Substitutions in a minibinder against bacterial deoxycytidine triphosphate deaminase

The target is a bacterial deoxycytidine triphosphate deaminase, possibly a single domain of it.

Target sequence: MKTRTDYNLRQIPGLPGFDKKGIRTISIPRVEQISTNSLKVEKVELSEEYTRIDIIHYADPKYISGGWVHVRPETFIRASGSTQRLGLLNVINVPIARTKHYYRHVNDRIAFSLFFPALPKNVKSIDMIEKLNGGENYFNIYGIRTRDIDNGPMQLSFLSFN

Starting binder sequence: DREERLRRALRLLERLYRQSGPGARRAIVIAFIIISANKGTGDPRSWRQLREQLRELFRFNRRFYDELIRILLGDDGDDRRRDRRRRR

All structures and all statements about binding come from computed predictions, not from measurement.

1. The first variant introduces R7L, L10Y and L57R into the starting binder. L10, in helix 1, packs against target I12, while R7 has no steady contact and L57, in helix 3, grazes target N90. Predicted recognition of the target is poorer than in the starting design, which remains the current lead. No reliable pose emerges. Tyrosine may be too bulky beside target I12, but the three effects cannot be separated.

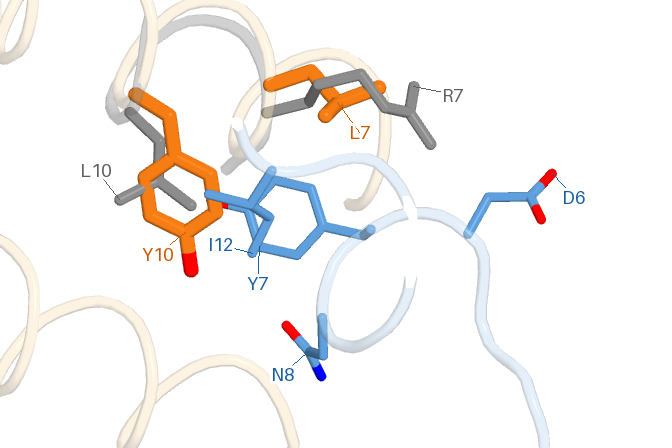
L10Y and R7L overlaid on the earlier pose near target Y7 and I12, with old side chains in gray, new ones in orange and target residues in blue. Each close-up shows one of several predicted models, with close polar atoms joined by dashes; the description keeps to bonds found in a majority of the models.

2. F32W replaces a phenylalanine in binder helix 2 that rests on target I12 and L15. The variant's modelled grip is looser than before, and it is set aside. Its placement is uncertain, so no new contacts can be assigned. Tryptophan keeps the aromatic character, which suggests that this nonpolar patch is sensitive to ring size or shape.

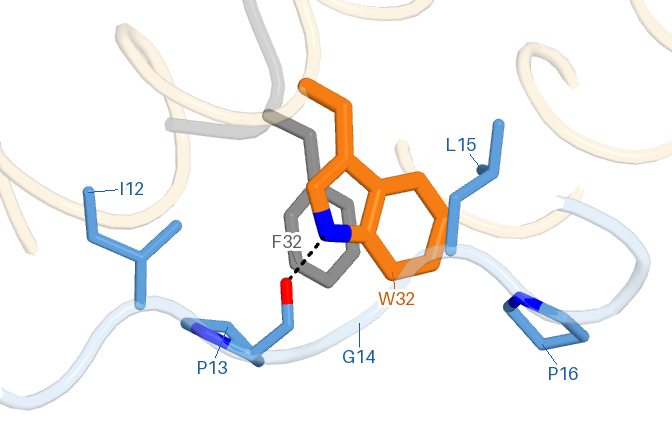
F32W beside target I12, L15 and P16.

3. E14Y and Q49H are built from the current lead. Binder E14 lies against target L15 and P16, and binder Q49, in helix 3, brushes target V91 and V94. The variant is predicted to be the weaker binder and is not kept. It has no dependable pose. Both substitutions replace flexible polar side chains with rigid rings, and either might fit poorly.

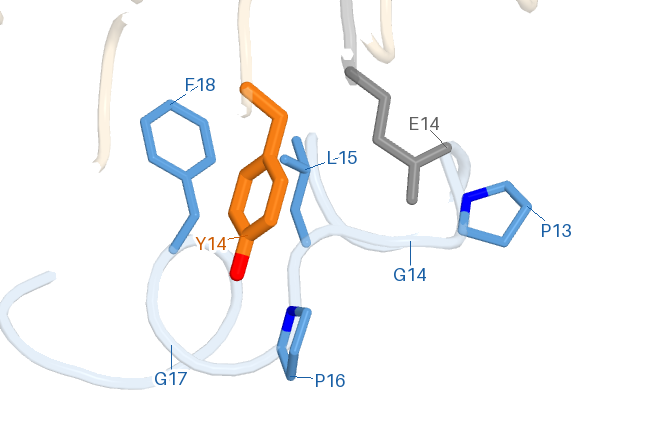
E14Y near target L15, P16 and F18.

4. Y17N is paired with L57F. Binder Y17, in helix 1, packs against target P16 and F18, whereas L57 only skims target N90. The prediction points to a probable loss in affinity, and the current lead stands. The complex is not modelled with confidence. Asparagine plausibly cannot replace an aromatic face against proline and phenylalanine, although L57F may also contribute.

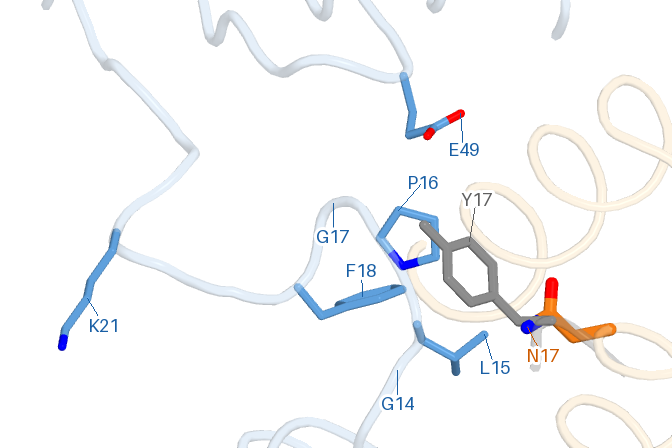
Y17N near target P16, F18 and E49.

5. V29A and L73F come next. Binder V29, in helix 2, sits against target F18 and Y50, and L73, in helix 4, has no steady contact. In this variant, predicted recognition is improved, and it becomes the current lead with both substitutions. The pose shifts: A29 packs against target Y50, binder I30 loses its contact with target N90, and F73 stays off the interface. A smaller side chain may let helix 2 settle more comfortably against the aromatic residues, though an indirect effect of L73F is not excluded.

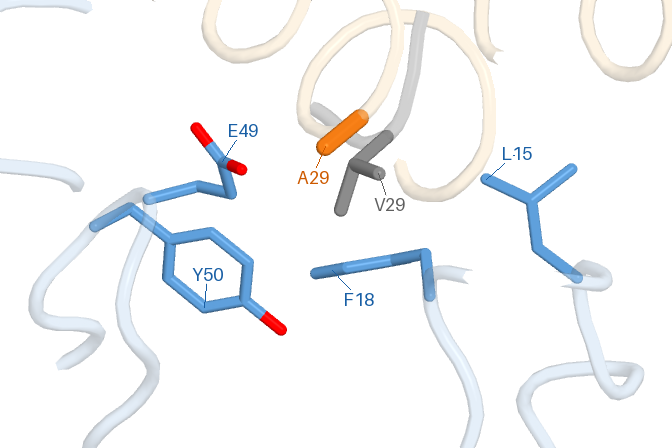
V29A beside target F18, E49 and Y50.

6. E14T is combined with F32K. In the current lead, binder E14 contacts target P16, and binder F32 contacts target L15. The modelled grip is much looser than before, and neither substitution is retained. No convincing pose is found. Lysine would bring a charge to a nonpolar contact, and β-branched threonine is less favorable in a helix, so both are plausible causes.

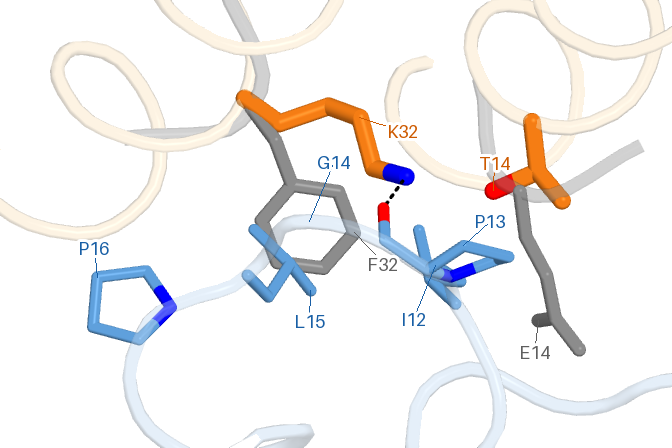
F32K and E14T near target I12, L15 and P16.

7. F32M, I33Y and S36F alter helix 2 of the current lead. F32 rests on target L15, I33 on target I12, Y50 and F115, and S36 on target P13. The variant is the weaker binder by prediction and is dropped. Its position on the target is unresolved. Larger rings at 33 and 36 may crowd the interface, while methionine may lack the shape needed at 32.

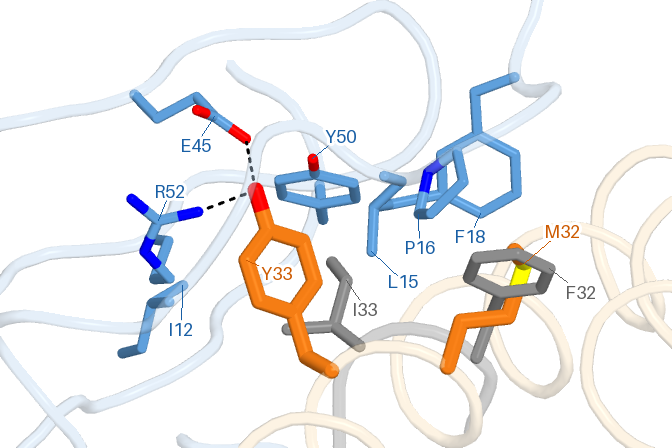
I33Y and F32M near target I12, L15, Y50 and R52.

8. P22L, R25K and F32M also fall in binder helix 2. P22 and R25 lightly touch target E49, and F32 packs against target L15. The computed result indicates a probably large loss in affinity, leaving the current lead unchanged. There is no trustworthy pose. Every replacement of F32 has accompanied a decline, consistent with a preference for phenylalanine, but losing proline near the start of the helix could matter too.

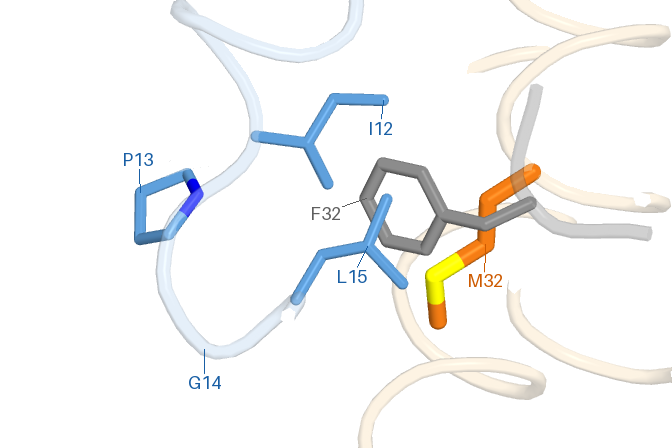
F32M beside target I12, P13 and L15.

9. I33N is tested alone. The binder's isoleucine packs against target I12, Y50 and F115. Predicted recognition is greatly improved over the current lead, and I33N is carried forward. The pose shifts, and N33 forms hydrogen bonds to target Y50 and R52 while still packing against target F115. The site appears to offer polar partners that isoleucine cannot satisfy. A compact amide can reach them, whereas the tyrosine tried earlier, though also able to hydrogen-bond, may be too large.

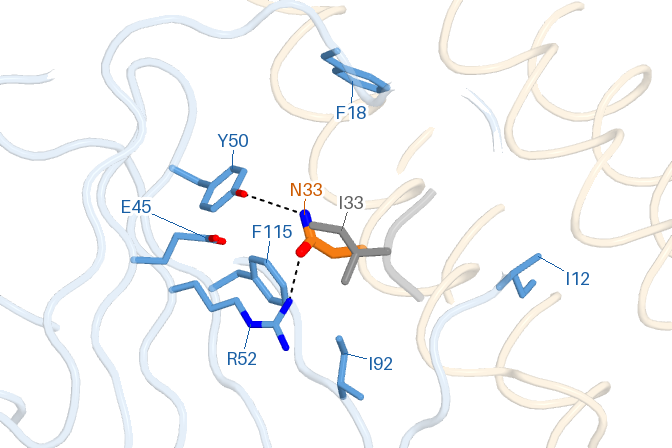
I33N among target Y50, R52 and F115.

10. The next variant carries R11V, I28E and I34Q. Binder R11, in helix 1, has no steady contact; in helix 2, I28 grazes target F18 and I34 packs against target N90 and I92. Its computed grip is much looser than before, so it is discarded. No pose can be assigned reliably. Glutamine may cover target I92 poorly, and glutamate would put a charge near target F18, but neither effect is isolated.

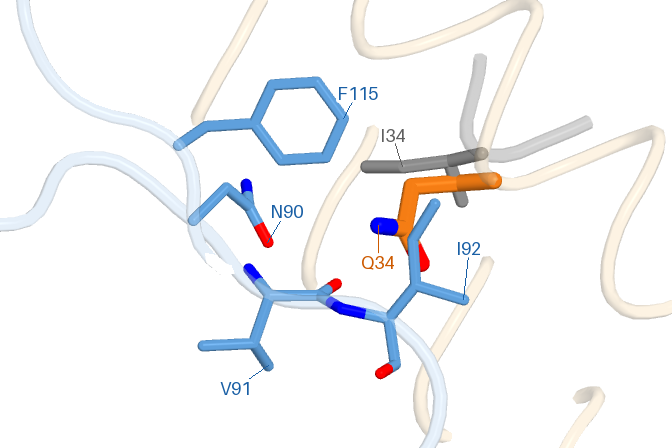
I34Q overlaid on the earlier pose beside target N90, I92 and F115.

11. I69A and D79A, in binder helices 4 and 5, are built from the current lead. Neither original residue makes steady contact with the target. The variant is predicted to be neither appreciably stronger nor weaker and is not adopted. Both alanines remain off the interface, which probably explains the tolerance. Binder E14 gains a contact with target F18 without evident benefit.

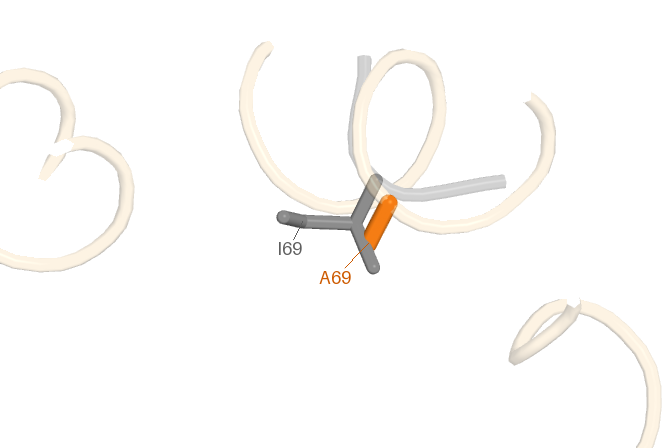
I69A, with no target residue close enough to be drawn.

12. R11V is now tested by itself, at a binder position with no steady target contact. The prediction suggests no real difference in affinity, and the current lead is kept. V11 likewise makes no steady contact, and binder A29 loses contacts with target F18 and E49 at no apparent cost. The decline in variant 10 therefore more likely involves I28E, I34Q or both.

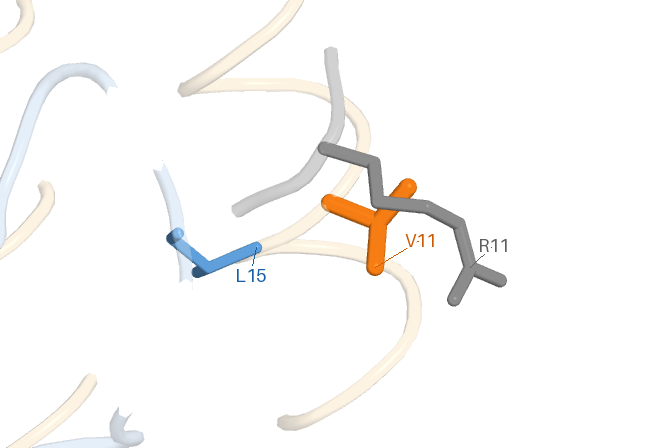
R11V near target L15.

13. L10I, R11N and E14Y modify binder helix 1. In the current lead, L10 just reaches target I12, R11 has no steady contact, and E14 brushes target L15 and P16. Predicted recognition is far poorer, and the variant is set aside. In a shifted pose, I10 packs against target L9 and I12, N11 grazes target N8, and Y14 rests on target I12. Binder Y17 and A29 both lose target F18. The new helix 1 contacts may come at the expense of a better overall seating, although no single substitution can be blamed.

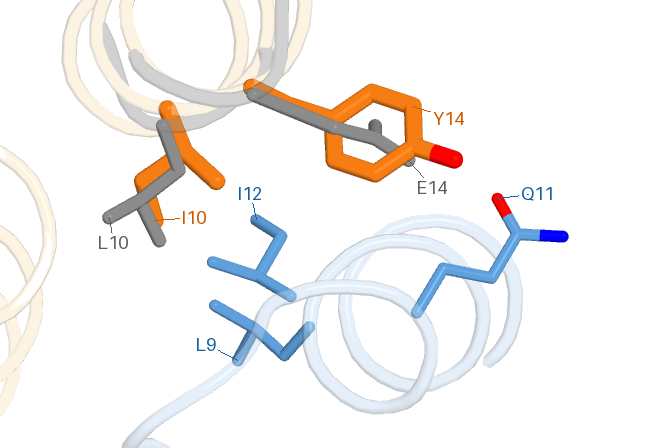
E14Y and L10I near target L9, Q11 and I12, with the old binder overlaid on the new pose.

14. R7V is paired with R26N. Binder R7 barely reaches target I12, while R26, in helix 2, lies against target E49 and L89. The modelled grip is much looser than before, and the current lead stands. The variant has no dependable pose. Arginine offers a long aliphatic stem for leucine and a positive charge near glutamate, and asparagine supplies neither. R26N is thus the likelier cause, though R7V may contribute.

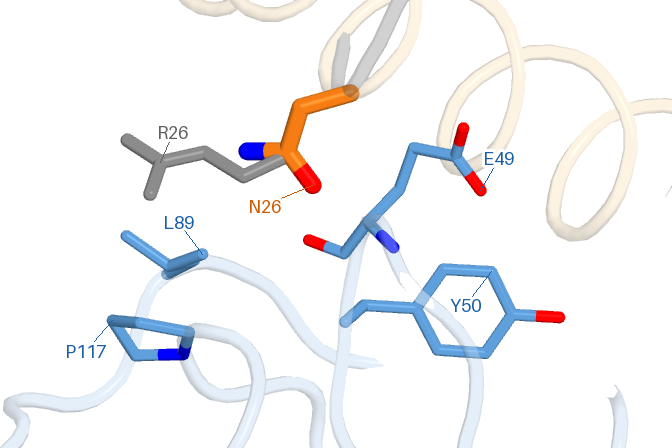
R26N overlaid on the earlier pose near target E49, Y50 and L89.

15. S36A, R45A and F60D are built from the current lead. Binder S36 skims target R10, while R45, in helix 3, and F60, in a loop, make no steady contact. The variant is predicted to be the stronger binder, and all three substitutions are kept. A36 still only skims target R10, and A45 and D60 stay off the interface. The contacts do not explain the gain; an effect on the binder's own fold is possible.

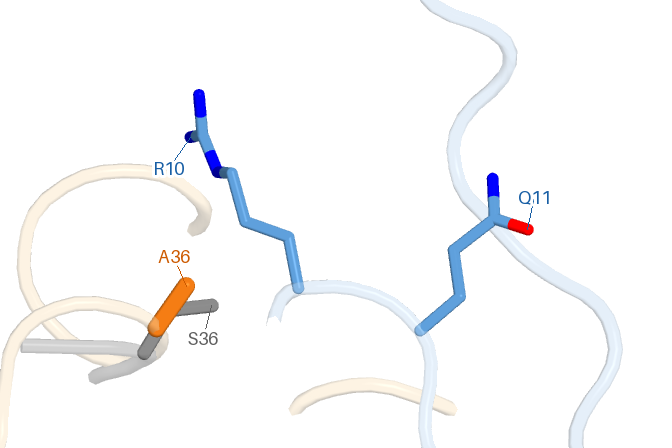
S36A near target R10 and Q11.

Variant 15 is the best design overall, with a confidently modelled interface and far better predicted binding than the start. It carries V29A, I33N, S36A, R45A, F60D and L73F.

Final binder sequence: DREERLRRALRLLERLYRQSGPGARRAIAIAFNIIAANKGTGDPASWRQLREQLRELFRDNRRFYDELIRILFGDDGDDRRRDRRRRR

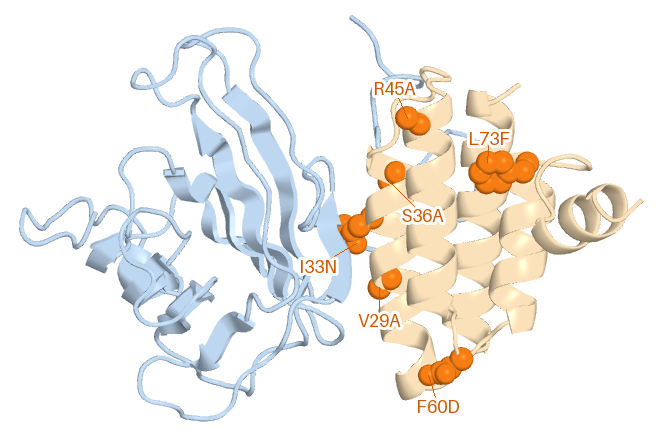
The final complex, with the target in pale blue, the binder in pale orange and side chains that differ from the start as orange spheres.

The predictions favor a binder that lays helix 2 across the target's strands and adjoining loops, with mostly nonpolar packing around a compact polar residue. The clearest preference is for asparagine at binder position 33, hydrogen-bonded to target Y50 and R52. Beside it, the favored design has a small A29 against target F18, E49 and Y50, and aromatic Y17 and F32 against target F18, with Y17 also hydrogen-bonding to target E49.

Aliphatic binder residues cover the strands: I30 meets target Y50, L89 and F115, while I34 and A37 meet target I92. The long, basic R26 spans target E49 and L89. From helix 3, Q53 hydrogen-bonds to target N90 and the backbone of target V91, and L57 packs against target N90. Positions 30, 37 and 53 are supported by modelled contacts alone.

The predictions disfavor tryptophan at binder position 32. More tentatively, because the substitutions come in groups, they disfavor other replacements of F32, shortening Y17 or R26, polar residues at 28 or 34, and bulky rings at 10, 14, 33 or 36.